The target is the flagellar secretion chaperone FliS from Gammaproteobacteria.

Target sequence: MGLTGANAYTKMSAATGVENADPHRLIQMLIDGAIEKINRAKFFMNNKKLAEKGQHISWAISIIGGLRGSLNMEQGGDLAHNLDALYDYCCTALVAANLENSEEKLNDVLGVMQQVKEGWDGIREQALQEMQS

Starting nanobody, numbered sequentially like the target: EVQLVESGGGVVQPGRSLRLSCAASGFTISSSFMHWVRQAPGKGLEWIGNILTGGFKFYNPSLKSLVTISRDDSTNTLYLQMNSLRAEDTAIYYCARQKGESLIIGDDIDGLDSWGKGTLVTVSS

The predicted pose of the binder on its target:
Amino acid sequence: MGLTGANAYTKMSAATGVENADPHRLIQMLIDGAIEKINRAKFFMNNKKLAEKGQHISWAISIIGGLRGSLNMEQGGDLAHNLDALYDYCCTALVAANLENSEEKLNDVLGVMQQVKEGWDGIREQALQEMQS
Amino acid sequence: EVQLVESGGGVVQPGRSLRLSCAASGFTISSSFMHWVRQAPGKGLEWIGNILTGGFKFYNPSLKSLVTISRDDSTNTLYLQMNSLRAEDTAIYYCARQKGESLIIGDDIDGLDSWGKGTLVTVSS
């Protein structure tokens, strides 16, 4: 593992505070889960199944709340603070999307979460490439 | 051999609390994603909640204020605390272990590979 990969992993561990497993993989799973619930909420909204839509939005809010609560704000630096702000926005927008039945707000949150996913996945790919060099 | 044994079920009056236990053997409970699921008479399976290896807990939103999942690593036991029980909480309660690492919340319990036989809770006056 190169210096860049070790720093990325340590920085991610410090930012999330997650232990006992592969912390990067656990956070990936939560990010992917939130995206899945939002997509399902959008499907149910478009099919006029509003109870199911609300349920999936509630699950997404719970997952993002878990991501937010896992941040190490004292030692995670700018990354932890930036992620917290993005997660706060996502939760606020999801509440509004649910109340307004707004597909546009669901798509806005999906866009933000997809950017978070790509950044998080890229850190793992970079670390794995360094281990192989 | 993986085994899960639920206990603590029985007849209980509405408004009371009950704690169910799930004794695990053949694996370390803190190293697995663990779930509680219930099935009311004549109904399908209803996911109650989970506890992940990292300590994250997620609950069915309709039950969140009524239930708490915990585990005791020293006794390798999973718990479900239920409060303010209602007649509609009458069900067989199962604990289950998740084999894969996908996030299971609510609606895809096909990833649960090891189940206990369940414990019956009857809420009746």

Every structure described, and every gain or loss in binding, is a computational estimate rather than a measurement.

Q: Binder Gly54 grazes target Leu26, and binder Asp107 grazes target His56 and Trp59. With Gly54→Lys + Asp107→His, would the nanobody hold FliS more firmly than the starting design, our first reference?

A: No, it is predicted to hold far less firmly, with no reliable pose. A long, charged lysine may suit the leucine poorly, though losing the aspartate could also matter.

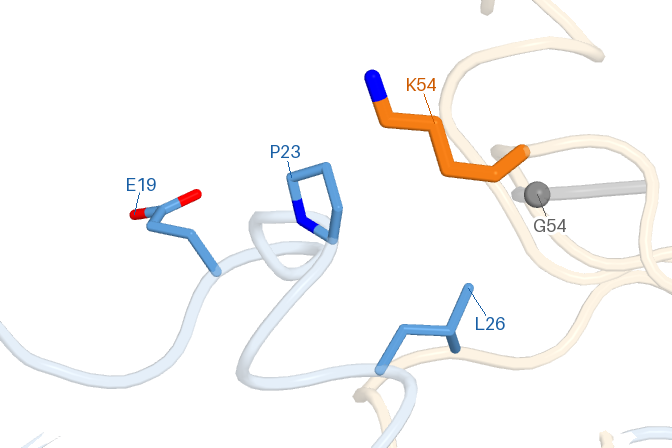
Gly54→Lys near target Glu19, Pro23 and Leu26, with the old side chain gray, the new one orange and target residues blue. Only one of the repeated predictions is pictured each time, with dashes for its possible hydrogen bonds; a bond that most other predictions lack is treated as absent in the text.

Q: In the binder's CDR3, Glu101 forms a salt bridge with target Arg25, and Gly106 brushes target Trp59. True or false: Glu101→Phe + Gly106→Lys would outperform the reference.

A: False, predicted binding is far weaker and the placement uncertain. Phenylalanine cannot pair with arginine's charge, and lysine may crowd the tryptophan.

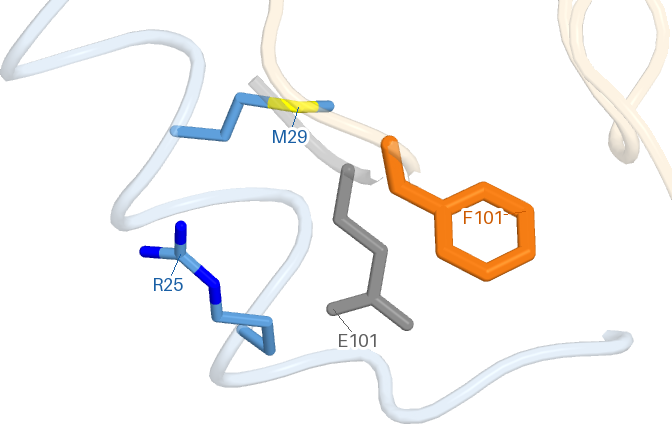
Glu101→Phe beside target Arg25 and Met29.

Q: Binder Ile105 rests against target Lys37, Trp59 and Ile63, with a backbone hydrogen bond to that lysine. Imagine Glu101→Asn + Ile105→Tyr, which also replaces target Arg25's partner. How would affinity compare?

A: Predicted affinity is much lower, and no convincing complex emerges. Tyrosine may be too bulky here, while asparagine cannot make the salt bridge.

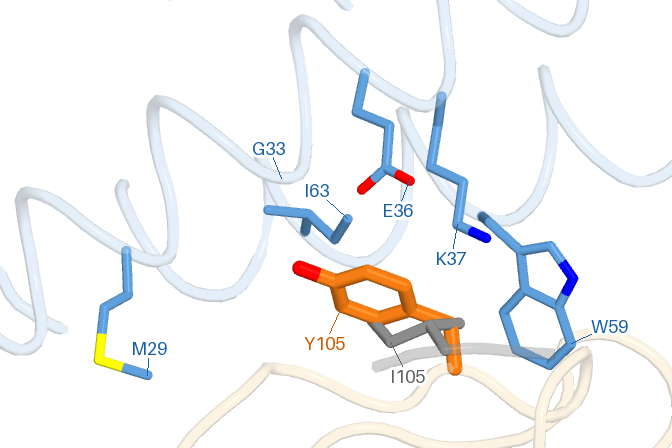
Ile105→Tyr among target Lys37, Trp59 and Ile63.

Q: Binder Phe58, in CDR2, lies against target Leu30, Ser62 and Ile63, while binder Ser102 skims target Met29. Does Phe58→Ile + Ser102→Arg favour or disfavour binding?

A: It strongly disfavours predicted binding, leaving the pose unresolved. Isoleucine probably covers this mostly nonpolar patch less well than a ring, and arginine adds charge nearby.

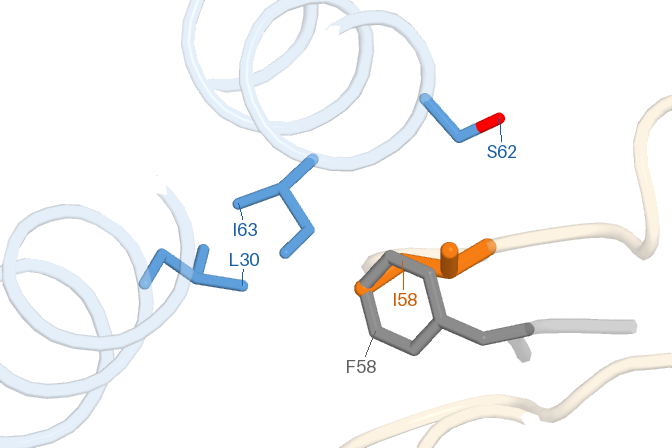
Phe58→Ile with target Leu30, Ser62 and Ile63.

Q: In the binder's CDR3, Lys99 has no stable target contact, and Leu103 meets target Met29, Leu30 and Ile63. Would Lys99→Glu + Leu103→Ile give a firmer hold?

A: Yes, the predicted hold is firmer, and this mutant becomes the reference. Ile103 keeps target Met29 and Leu30 but loses Ile63. Binder Pro61 and Ile105 stop packing against target Ser58 and Lys37, respectively, and binder Asp108 approaches the similarly charged target Glu36. These contacts do not explain the gain.

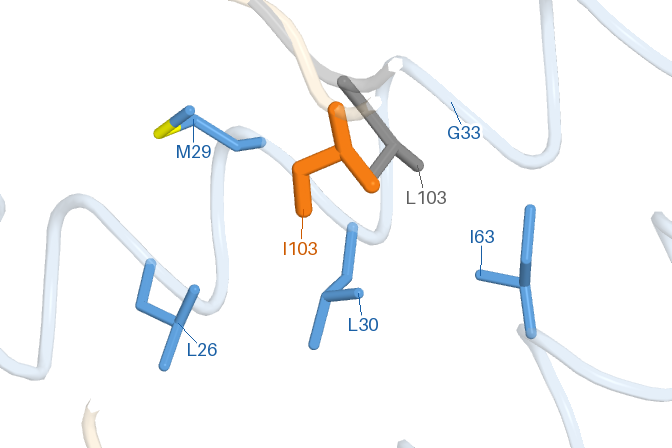
Leu103→Ile near target Met29, Leu30 and Ile63.

Q: Binder Gly100 grazes target Met29, while binder Ile105 contacts target Trp59 and Ile63 and hydrogen-bonds to Lys37. True or false: Gly100→Phe + Ile105→Leu would beat the new reference.

A: False, it is predicted to fall far short, without a dependable pose. Leucine branches differently from isoleucine and may fit poorly, or the added ring may be responsible.

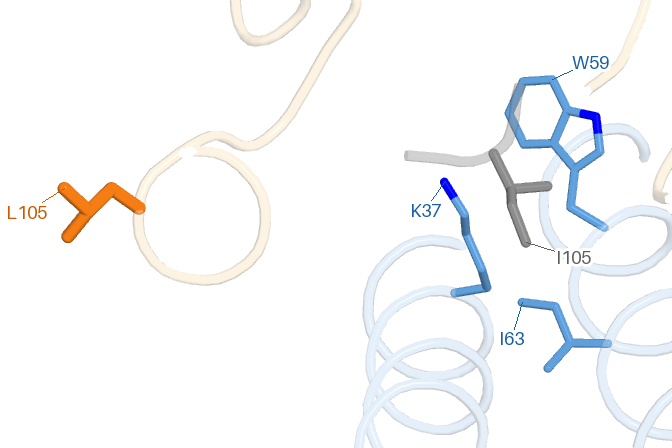
Ile105→Leu beside target Lys37, Trp59 and Ile63.

Q: Binder Phe58 now covers target Leu30, Ser62, Ile63 and Gly66. Binder Glu101 holds target Arg25 through a salt bridge and a backbone hydrogen bond. How would affinity compare after Phe58→Asp + Glu101→Phe?

A: Computed affinity is far lower, with no clear binding mode. Burying aspartate against nonpolar side chains is probably costly, as may be losing the charge pair.

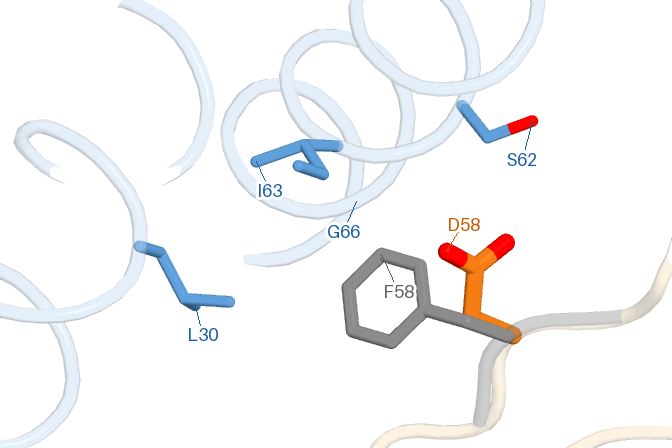
Phe58→Asp facing target Leu30, Ser62, Ile63 and Gly66.

Q: Binder Gly100 and Gly106 lightly touch target Met29 and Trp59, respectively. Comment on whether Gly100→Ser + Gly106→Ala favours binding.

A: It heavily disfavours modelled binding, and the nanobody cannot be placed reliably. Both additions are small, suggesting that at least one site is sensitive to crowding or backbone shape.

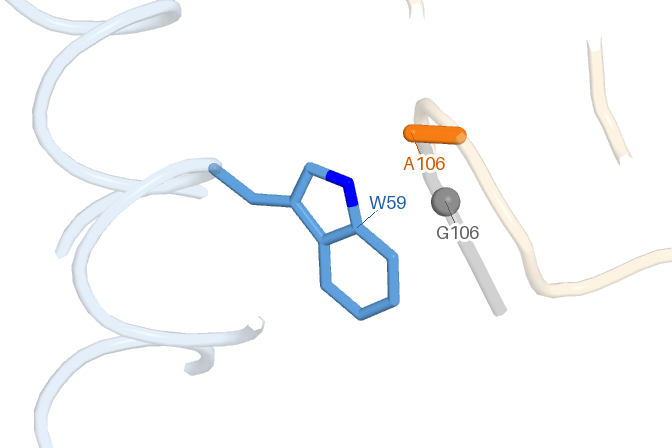
Gly106→Ala next to target Trp59.

Q: Binder Phe58 sits on the patch around target Leu30 and Ile63, and binder Asp108 pairs with target Arg40 near Glu36. Would Phe58→Met + Asp108→Glu tighten the hold?

A: No, the expected hold is much looser and the pose doubtful. Hydrophobicity and charge are preserved, so the ring's shape or the acid's reach probably matters.

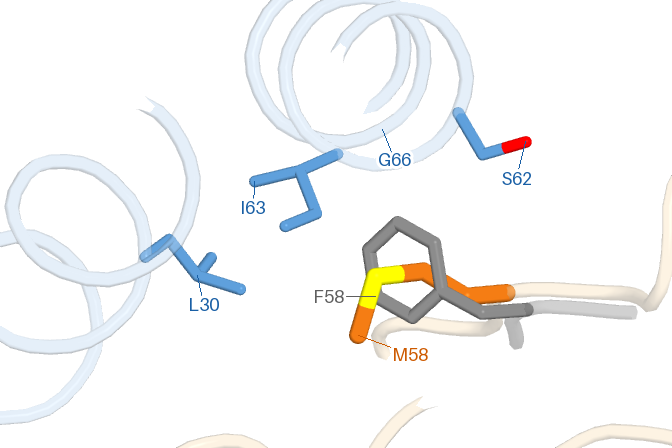
Phe58→Met with target Leu30, Ser62, Ile63 and Gly66.

Q: Binder Leu52, in CDR2, leans on target Leu26, and binder Gly106 skims target Trp59. True or false: Leu52→Val + Gly106→Met would outperform the reference.

A: False, it is predicted to underperform badly, with no trustworthy pose. Valine may not reach the target leucine, and methionine may lack room.

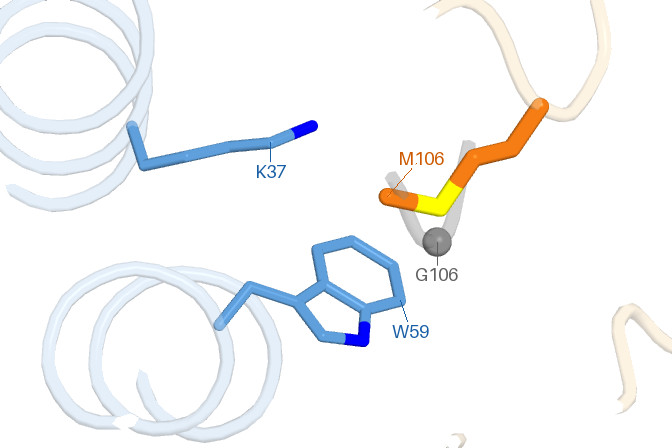
Gly106→Met near target Lys37 and Trp59.

Q: Binder Phe56, in CDR2, contacts target Leu26, Leu30, Gly66 and Ser70. Binder Asp107 now makes salt bridges to target Lys37 and Arg40, hydrogen-bonds to His56 and rests against Trp59. Imagine Phe56→Met + Asp107→Trp: how would affinity compare?

A: Predicted affinity drops sharply, and no settled complex appears. Tryptophan cannot reproduce the aspartate's charged network, and methionine may cover less surface than phenylalanine.

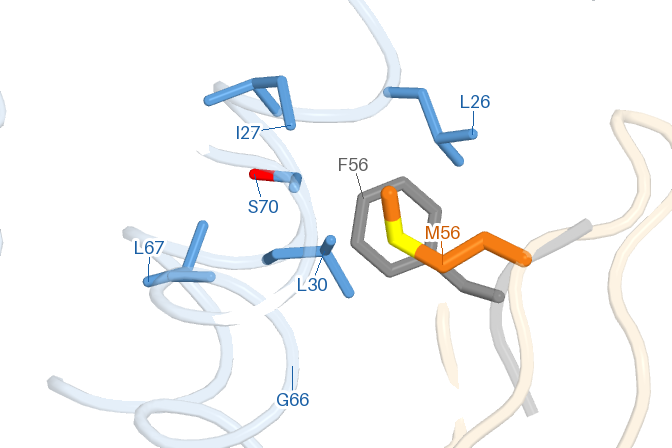
Phe56→Met among target Leu26, Leu30, Gly66 and Ser70.

Q: Binder Ile104 has no lasting target contact, while binder Gly106 just reaches target Trp59. Does Ile104→Pro + Gly106→Phe favour or disfavour binding?

A: It greatly disfavours predicted binding, leaving the placement unclear. Proline restricts the backbone and phenylalanine removes glycine's freedom, so either could distort CDR3.

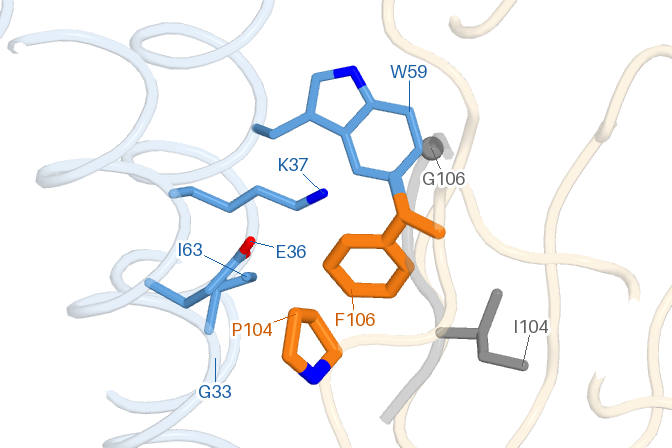
Ile104→Pro + Gly106→Phe near target Glu36, Lys37 and Trp59.

Q: Binder Ile103 touches target Met29 and Leu30, and binder Ile105 engages target Lys37, Trp59 and Ile63. With Ile103→Pro + Ile105→Leu, would the nanobody hold on more firmly?

A: No, far less firmly by prediction, and without a credible pose. Proline may bend the loop away, while leucine may again fit poorly at 105.

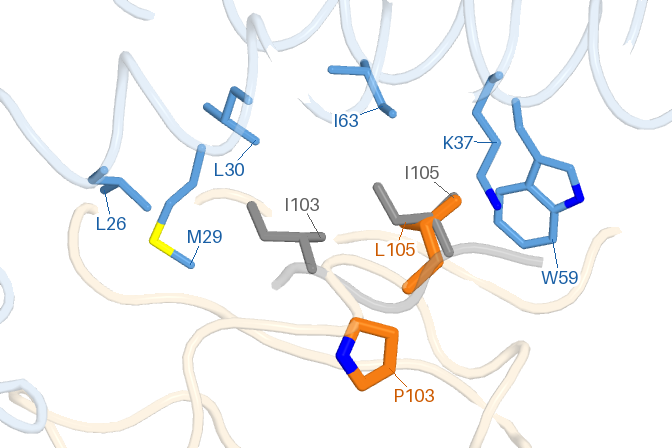
Ile103→Pro + Ile105→Leu with target Met29, Leu30, Trp59 and Ile63.

Q: Neither Gln98 nor Gly111, in the binder's CDR3, consistently touches FliS. True or false: Gln98→Asn + Gly111→Asp would outperform the reference.

A: True, predicted binding improves, and both replacements join the reference. Neither new residue makes a stable target contact, so the benefit may be indirect, perhaps through loop shape.

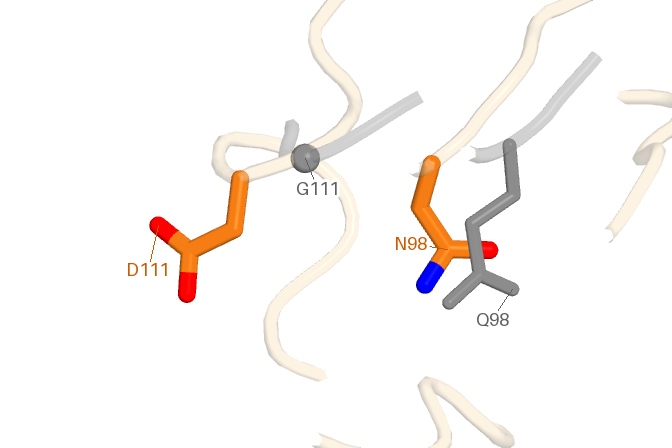
Gln98→Asn + Gly111→Asp, with no target residue near enough to draw.

Q: Binder Thr53 brushes target Asn20 and Leu26, and binder Gly100 brushes target Met29. How would a Thr53→Ile + Gly100→Phe mutant compare in affinity?

A: Its computed affinity is far lower, with no reliable pose. Phenylalanine at 100 again accompanies a large loss, though removing threonine's hydroxyl could also contribute.

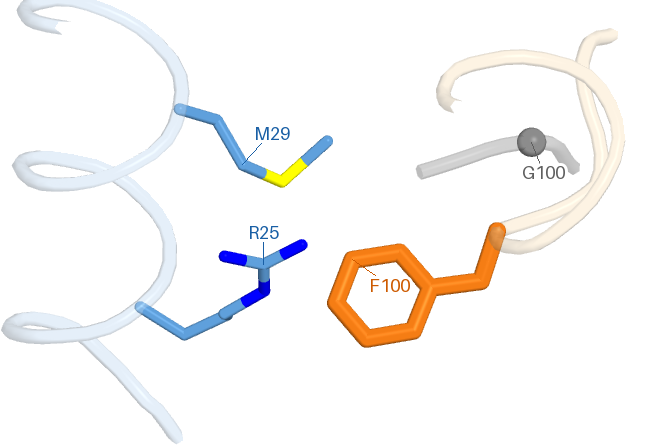
Gly100→Phe beside target Arg25 and Met29.

Q: Binder Tyr59, in CDR2, lacks a consistent target contact, and binder Gly100 grazes target Met29. Comment on whether Tyr59→Thr + Gly100→Val favours binding.

A: It favours predicted binding, and this mutant becomes the reference. Neither new residue steadily touches FliS, but binder Pro61 regains target Ser58, possibly through a small shift in seating. Position 100 evidently need not be glycine.

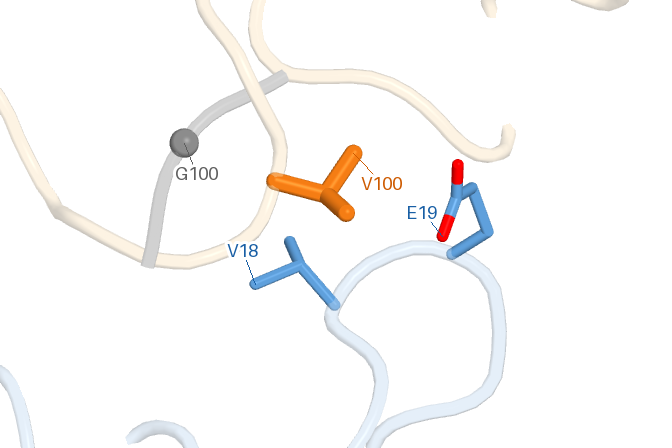
Gly100→Val with target Val18 and Glu19.

Q: Binder Phe33, in CDR1, presses against target Leu26 and Met29, while binder Val100 has no regular target partner. Would Phe33→Trp + Val100→Leu strengthen the hold?

A: No, the predicted hold is far weaker. Leu100 picks up target Ala21, but Trp33 only grazes target Leu26 and loses Met29, suggesting that the larger ring fits poorly.

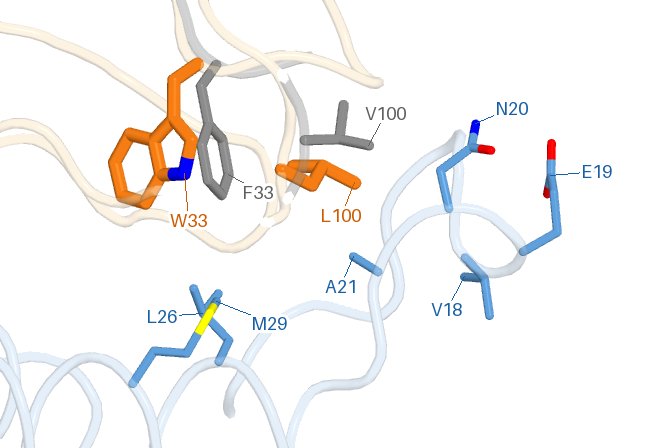
Phe33→Trp + Val100→Leu near target Ala21, Leu26 and Met29.

The best design carries Tyr59→Thr + Gln98→Asn + Lys99→Glu + Gly100→Val + Leu103→Ile + Gly111→Asp. It is predicted to bind far better than the start, with moderate confidence in the modelled interface.

Final sequence: EVQLVESGGGVVQPGRSLRLSCAASGFTISSSFMHWVRQAPGKGLEWIGNILTGGFKFTNPSLKSLVTISRDDSTNTLYLQMNSLRAEDTAIYYCARNEVESIIIGDDIDDLDSWGKGTLVTVSS

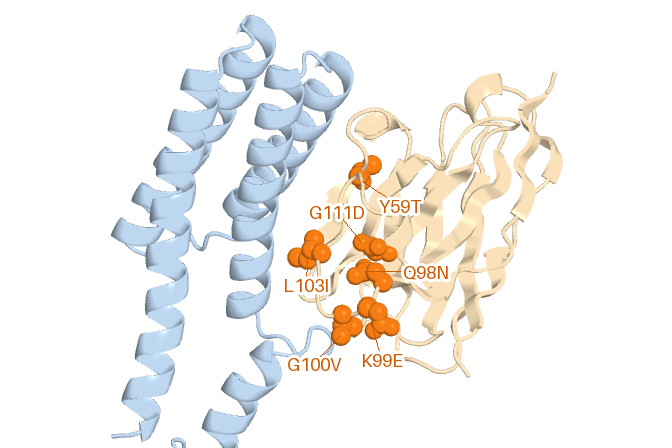
The final complex, with the target pale blue, the binder pale orange and side chains that differ from the start as orange spheres.

The predictions favour a binder that covers the nonpolar face of the FliS helices with closely fitted side chains. Binder Phe33, Phe56 and Phe58 lay rings across target Leu26, Ile27, Met29, Leu30 and Ile63. Binder Ile103 and Ile105 add branched hydrophobic packing, and Ile105 and framework Pro61 both meet target Trp59. Short acids suit the neighbouring basic patch, where binder Asp107 pairs with target Lys37 and Arg40, and binder Asp108 shares that arginine.

The predictions argue against changing the three phenylalanines or Ile105, even conservatively, giving Gly106 a side chain, putting proline at 103 or 104, or replacing the acids at 101, 107 and 108. Because replacements come in pairs, each individual warning is an inference. The predicted gains come from preserving this core while making one subtle hydrophobic swap and varying residues with little or no target contact.